# Editing a nanobody against a Poribacteria VOC domain-containing protein

Target, a VOC domain-containing protein from Poribacteria bacterium: MEASLWNIGIKVEDLDAEISFFEELGGKLLSRGSRIREDGDHPHALLEFGGTRLFLTPKPVFQDALDHLLMPGLTHAVFEVDDLDEAYQRLTALGTEVLLAPVEISTDFGSRRISFYRSPNGLVFEVMQILESKV

Starting nanobody binder, numbered sequentially along the chain: QVQLVESGGGLVQAEGSLRLSCLVSGDYFIYNPLGWYRQAPGKQREFVARINWLGRTKYADSVRGRFTISKDNSKKTLYLQMGSLQPEDTAVYYCRLYSYDGYWGQGTQVTVSS

This is the structural model for those sequences.
Amino acid sequence: MEASLWNIGIKVEDLDAEISFFEELGGKLLSRGSRIREDGDHPHALLEFGGTRLFLTPKPVFQDALDHLLMPGLTHAVFEVDDLDEAYQRLTALGTEVLLAPVEISTDFGSRRISFYRSPNGLVFEVMQILESKV
Amino acid sequence: QVQLVESGGGLVQAEGSLRLSCLVSGDYFIYNPLGWYRQAPGKQREFVARINWLGRTKYADSVRGRFTISKDNSKKTLYLQMGSLQPEDTAVYYCRLYSYDGYWGQGTQVTVSS
């Protein structure tokens, strides 16, 4: 399975303040949006900094599938693959905990198929396949 | 689109039992985590139980040992077997699919009389 790091995920308390902080350090805001759901507004931002992308949100999509409340800070790693169905079959064959099974989504920075897992040692990671990029 | 339909609620005497069912339409049933929540009058919706595709379960402390969550992949149905029911278990019970969009059922009323 060939995979490359696409971004890291970060839970924030104050999205605007964190965006401003990284922009003062020379980070670049690539995209900003919000998703309206039954429990309210789910805002997010995608930044470029330090040779990678930072995905910032106060409400990580997988929070409720976890046994504990996430603290602000680094929450997960995101790996891009060419074929999410193949990766998913390998991960499930290993008995990997699935937090969110593969689904196609459309965001302000493009469309992709995403999925979330927890490793045996507790690492939360996303495996995703880009369908269309807008950044 | 995913729809979740709960059934099996009703009126039961204290110490009685009920089994709730949640029929899930759509493709997400087998691998996503599934769970039950409840909401008593005047209270916030609270977690009851969750099951993942490996069969691992999690229960709220208030129901541990009395309730059992299970699922049947062939019927795409999630279950909650509730035993030793008490008046404090009176609530509307909701099933939930832990997916990207987050889906909830309409709820089924459970009333436990003393």

All structures and outcomes here are computed, and no affinity has been measured.

## Leu54Ile + Lys58His

How do these CDR2 edits compare with the starting design, the first baseline?

Prediction: The variant is disfavored by the calculation. In the baseline, binder Leu54 rests against target Gly95 and Glu97, while binder Lys58 grazes target Asp67. The variant cannot be placed reliably, so contacts offer no explanation.

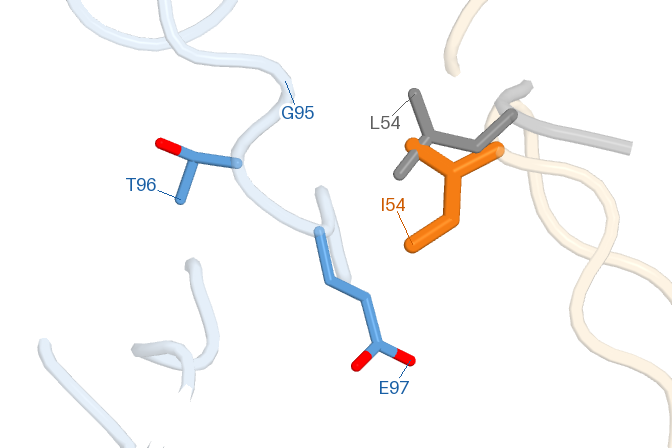
Leu54Ile near target Gly95, Thr96 and Glu97, with the old side chain gray, the new one orange and target residues blue. These views use one predicted model apiece and draw its polar contacts as dashes; the text goes by what most predictions agree on, which may be fewer bonds.

## Tyr31Asn + Leu54Ile

What happens when Leu54Ile accompanies a smaller, polar residue in CDR1?

Prediction: A large predicted loss follows. Binder Tyr31 lies against Tyr88 and Thr92 on a target helix. Removing its ring may cost packing, but the variant's position is too uncertain to tell.

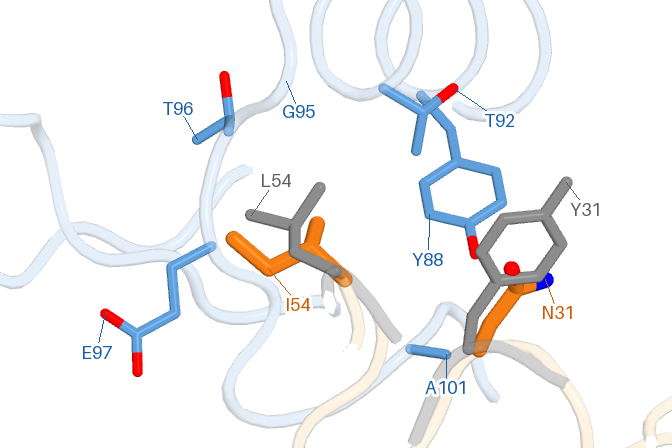
Tyr31Asn + Leu54Ile laid onto the baseline pose, near target Tyr88, Thr92 and Glu97.

## Tyr28His + Ser99Lys

How does the binder fare with histidine in CDR1 and lysine in CDR3?

Prediction: Predicted binding is much weaker. Binder Tyr28 only brushes target Pro102, as binder Ser99 does target Arg37 and Leu100. Lysine near that arginine could be repelled, though no dependable pose supports this inference.

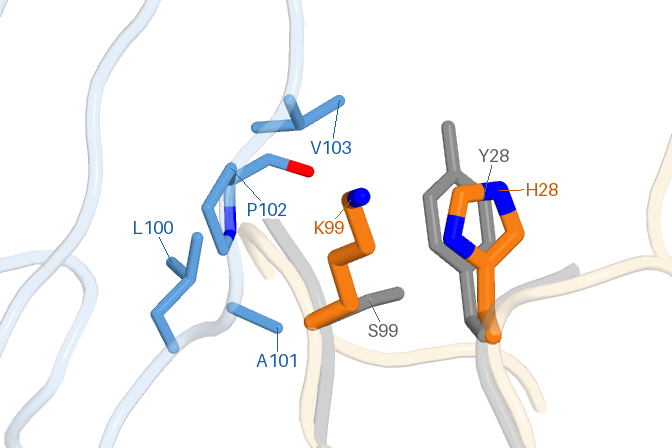
Ser99Lys + Tyr28His laid onto the baseline pose, near target Leu100, Ala101 and Pro102.

## Tyr28Trp + Tyr31Arg

What comes of replacing these CDR1 tyrosines with a larger ring and a positive charge?

Prediction: The variant is inferior by the score. Arginine may be a poor substitute for the binder ring lying on target Tyr88 and Thr92, but neither new side chain can be located with confidence.

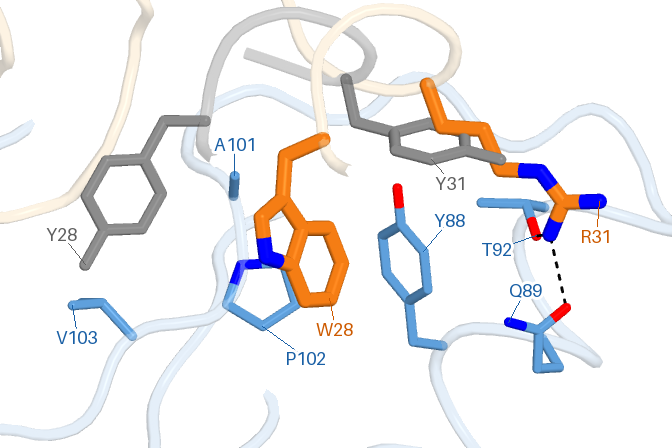
Tyr31Arg + Tyr28Trp near target Tyr88, Thr92 and Pro102.

## Trp53Thr + Ser99Val

What is the effect of small, branched side chains in CDR2 and CDR3?

Prediction: The calculation strongly disfavors the pair. Binder Trp53 covers target Thr92, Gly95 and Val98 and hydrogen-bonds to the target's Thr96 backbone. No trustworthy pose shows what threonine or valine does instead.

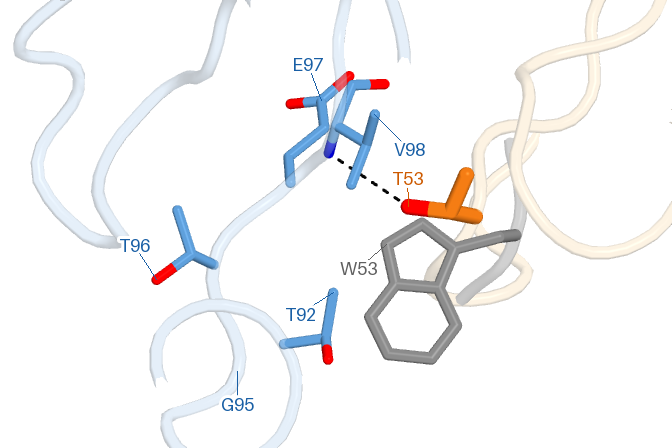
Trp53Thr near target Thr92, Thr96 and Val98.

## Trp53Asn + Leu54Ile

How do these neighboring CDR2 edits fare together?

Prediction: They bring a large predicted gain and become the baseline. Binder Asn53 keeps the hydrogen bond to the target's Thr96 backbone, adds one to the Val98 backbone, and nestles against Glu97 and Val98. Binder Ile54 retains contact with target Glu97. Elsewhere, binder Tyr31 leaves target Thr92 and binder Tyr100 leaves target Leu100.

A compact amide can both donate and accept hydrogen bonds, which plausibly suits the exposed backbone of this target strand. Neither edit is tested alone, however.

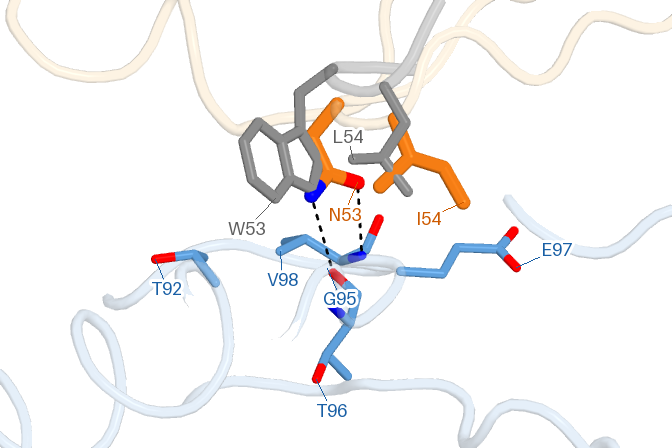
Trp53Asn + Leu54Ile near target Thr96, Glu97 and Val98.

## Tyr31Asn + Arg50Asn

What follows from placing asparagine in both CDR1 and CDR2?

Prediction: Predicted binding is stronger, and both edits join the baseline. Binder Asn31 hydrogen-bonds to target Tyr88, replacing ring packing, and binder Tyr28 gains a hydrogen bond to target Asp85.

Binder Arg50 gives up a salt bridge with target Asp67, packing on Ala65 and hydrogen bonds to the Asp64 and Leu66 backbone. Its replacement only skims target Asp64. The new CDR1 bonds may compensate, since exposed salt bridges often contribute little.

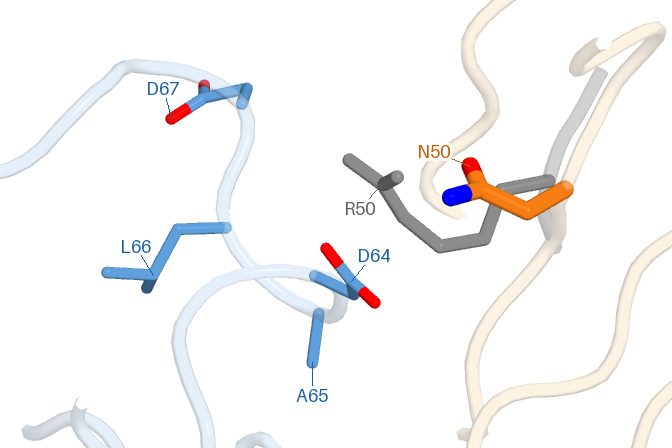
Arg50Asn near target Asp64, Ala65, Leu66 and Asp67.

## Tyr28His + Arg96Gly

How does histidine in CDR1 fare alongside glycine in CDR3?

Prediction: The variant is far inferior by the score. Binder His28 merely brushes target Tyr88, where tyrosine reached Asp85, Tyr88 and Pro102. Glycine removes binder Arg96's salt bridge with target Asp64 and may loosen the loop.

CDR1 finds alternative contacts with target Tyr88 and Thr92, but binder Asn32 loses its bond to the target's Ala101 backbone and binder Pro33 leaves target Leu99. Either edit could be responsible.

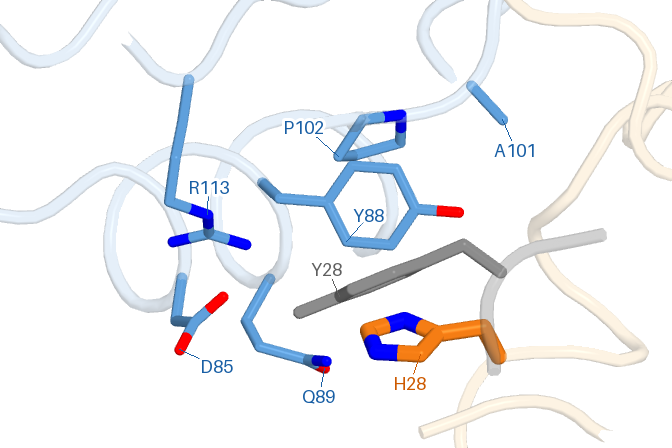
Tyr28His near target Asp85, Tyr88 and Pro102.

## Tyr28Val + Asn31Tyr

What if CDR1 takes a valine and regains its original Tyr31?

Prediction: The result is a predicted loss. Binder Val28 makes no lasting target contact, and Tyr31 lies against target Tyr88 without asparagine's hydrogen bond. Binder Asn32 also stops packing on target Ala101. A new contact between binder Tyr100 and target Val103 apparently does not compensate.

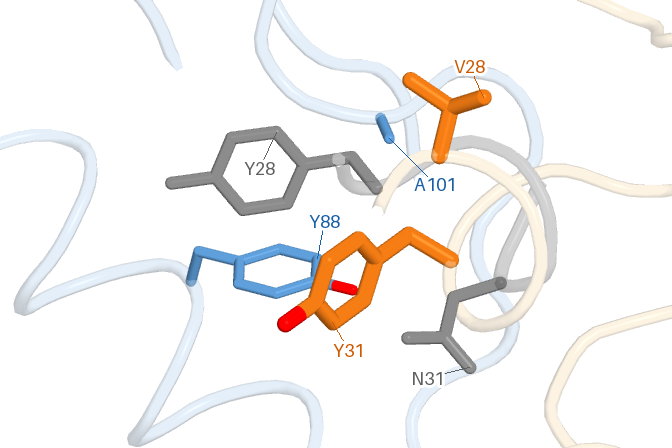
Tyr28Val + Asn31Tyr near target Tyr88 and Ala101, with the baseline binder laid onto the new pose.

## Asn52Asp + Ile54Lys

What do opposite charges in CDR2 do?

Prediction: They are heavily disfavored by the calculation. In the baseline, binder Asn52 hydrogen-bonds to target Glu97 and binder Ile54 leans on it. Aspartate cannot donate that bond and might repel the glutamate, although the variant's placement is unresolved.

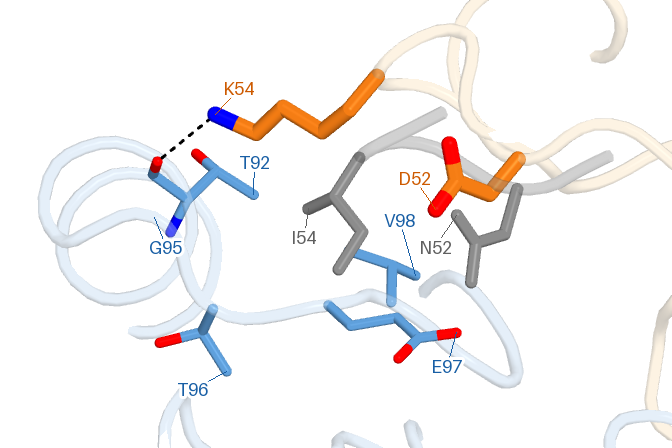
Ile54Lys + Asn52Asp near target Thr96, Glu97 and Val98.

## Asn52Arg + Tyr98Arg

How does arginine in both CDR2 and CDR3 compare with the baseline?

Prediction: Predicted binding is far weaker. Binder Arg52 forms salt bridges with target Asp67 and Glu97 but approaches the positive target Arg118. Binder Arg98 trades tyrosine's contact with target Asp64 for Leu100, keeps Ala65 and bonds backbone to backbone with Ala101.

Binder Ser99 gains packing, while CDR1 loses its hold on target Leu99 and the Ala101 backbone. Repulsion and rearrangement may outweigh the new salt bridges.

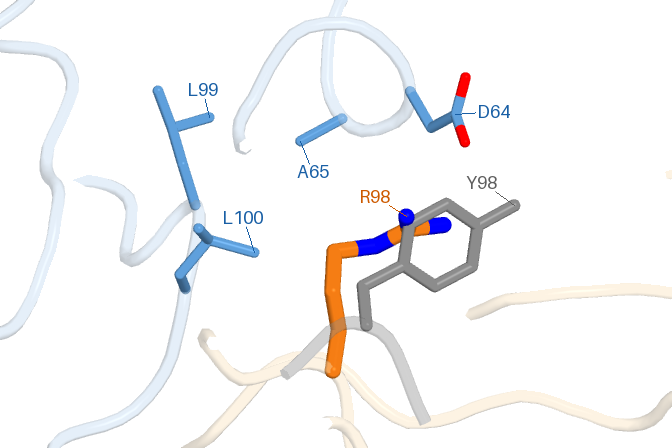
Tyr98Arg near target Asp64, Ala65 and Leu100.

## Pro33Lys + Asn53Asp

What results from a positive charge in CDR1 and a negative one in CDR2?

Prediction: The predicted loss is large. Binder Pro33 sits on the hydrophobic target Val98 and Leu99. Lysine instead reaches the target's Ala65 backbone and forms a salt bridge with Glu97, close to Arg118. Binder Asp53 keeps the bond to the target's Val98 backbone but loses the one to Thr96, and binder Tyr28 disengages. Charges appear to be poor replacements for this snug, neutral fit.

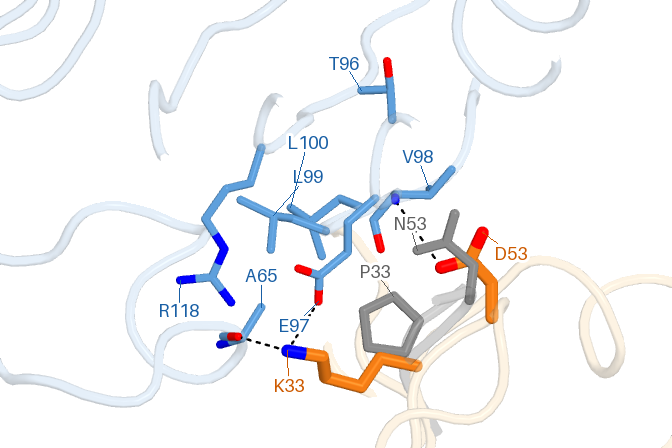
Pro33Lys + Asn53Asp near target Glu97, Val98, Leu99 and Arg118.

## Asn53Phe + Gly102Asp

How does a ring in CDR2 combine with an acid in CDR3?

Prediction: By the score, this variant is greatly inferior. Phenylalanine's side chain cannot reproduce binder Asn53's hydrogen bonds to the target backbone. Binder Gly102 only grazes target Arg37, and without a reliable pose, aspartate's role there is unknown.

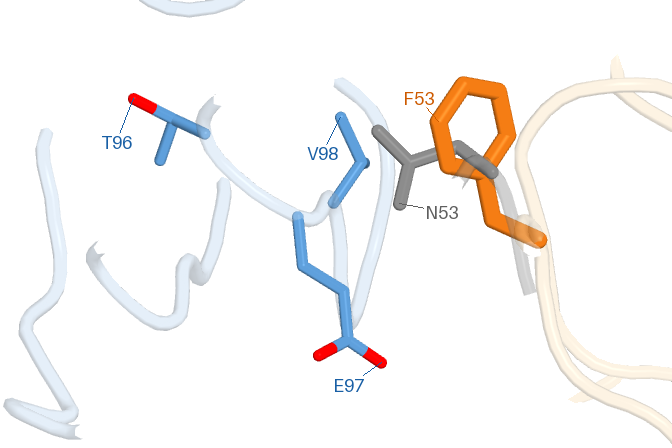
Asn53Phe near target Thr96, Glu97 and Val98.

## Pro33Tyr + Asn53Asp

What happens when Asn53Asp is paired with tyrosine in CDR1?

Prediction: The variant is strongly disfavored by the calculation. Tyrosine might crowd target Val98 and Leu99, and aspartate would sit near the negative target Glu97. Both ideas are tentative because the modelled arrangement is uncertain.

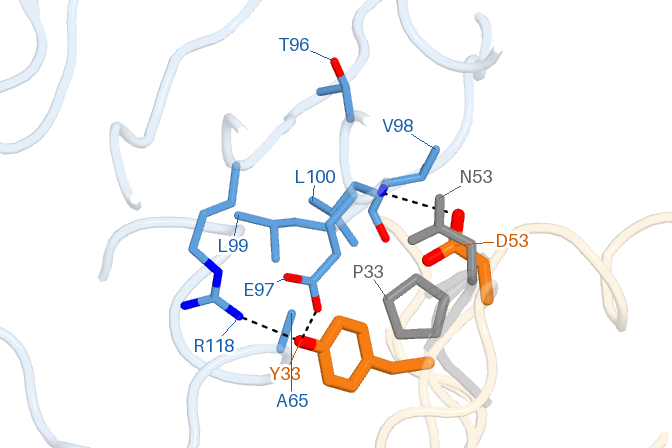
Pro33Tyr + Asn53Asp near target Glu97, Val98 and Leu99.

## Tyr28Leu + Lys58His

How does leucine in CDR1 fare with histidine in CDR2?

Prediction: The pair is favored by the calculation and is kept. Binder His58 settles against target Asp67, which lysine only brushed. Binder Leu28 lightly touches target Tyr88 and Ala101, giving up the hydrogen bond to Asp85.

Binder Asn31 moves onto target Thr92, and binder Asn32 takes over the hydrogen bond to target Tyr88 while losing its bond to the Ala101 backbone. These exchanges do not clearly explain the gain. Lys58His also appears in the first, disfavored variant, so its setting may matter.

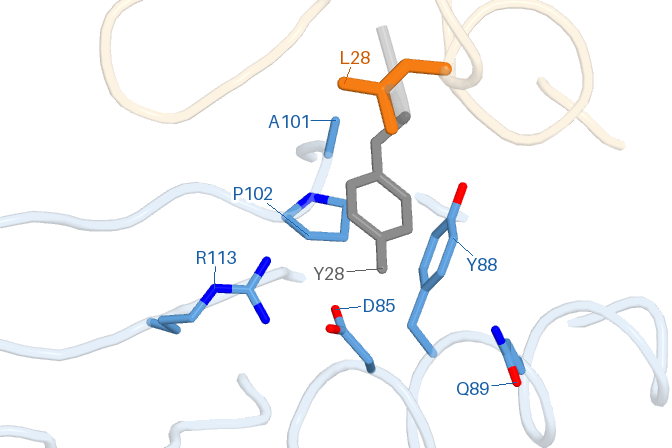
Tyr28Leu near target Asp85, Tyr88 and Ala101.

## What this target wants from a binder

The best design carries Tyr28Leu + Tyr31Asn + Arg50Asn + Trp53Asn + Leu54Ile + Lys58His. Its modelled interface is confident, and its predicted binding is much stronger than the starting design's.

Final sequence: QVQLVESGGGLVQAEGSLRLSCLVSGDLFINNPLGWYRQAPGKQREFVANINNIGRTHYADSVRGRFTISKDNSKKTLYLQMGSLQPEDTAVYYCRLYSYDGYWGQGTQVTVSS

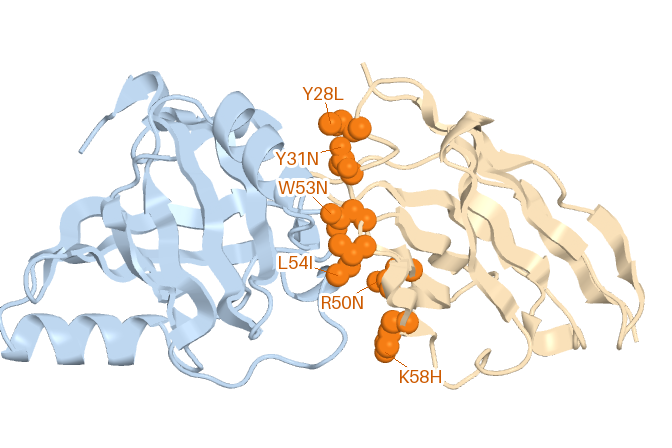
The whole final complex, with the target pale blue, the binder pale orange and side chains that differ from the start as orange spheres.

The predictions favor compact, neutral binder residues along the target strand around Glu97: Asn53 to bond with the backbone, Asn52 and Ile54 to meet the glutamate, and Pro33 to cover Val98 and Leu99. Small amides at binder positions 31 and 32 suit the helix bearing target Tyr88 and Thr92. The best design needs neither a ring at binder position 28 nor arginine at 50, and it places histidine at 58 against target Asp67.

In CDR3, binder Tyr98 rests on target Asp64 and Ala65, and binder Tyr100 on target Arg35, Val61, Ile105 and Ile114. Salt bridges join binder Arg45 to target Glu38, binder Arg56 to target Glu97, binder Arg96 to target Asp64, and binder Asp101 to target Arg35 and Arg37. Most of these binder positions are never edited, so their importance is inferred from the model.

The predictions disfavor variants with new charges at binder positions 33 or 52 to 54, large rings at 33 or 53, or replacements for Arg96 or Tyr98. Because every edit comes with a partner, these preferences apply most securely to the combinations tried.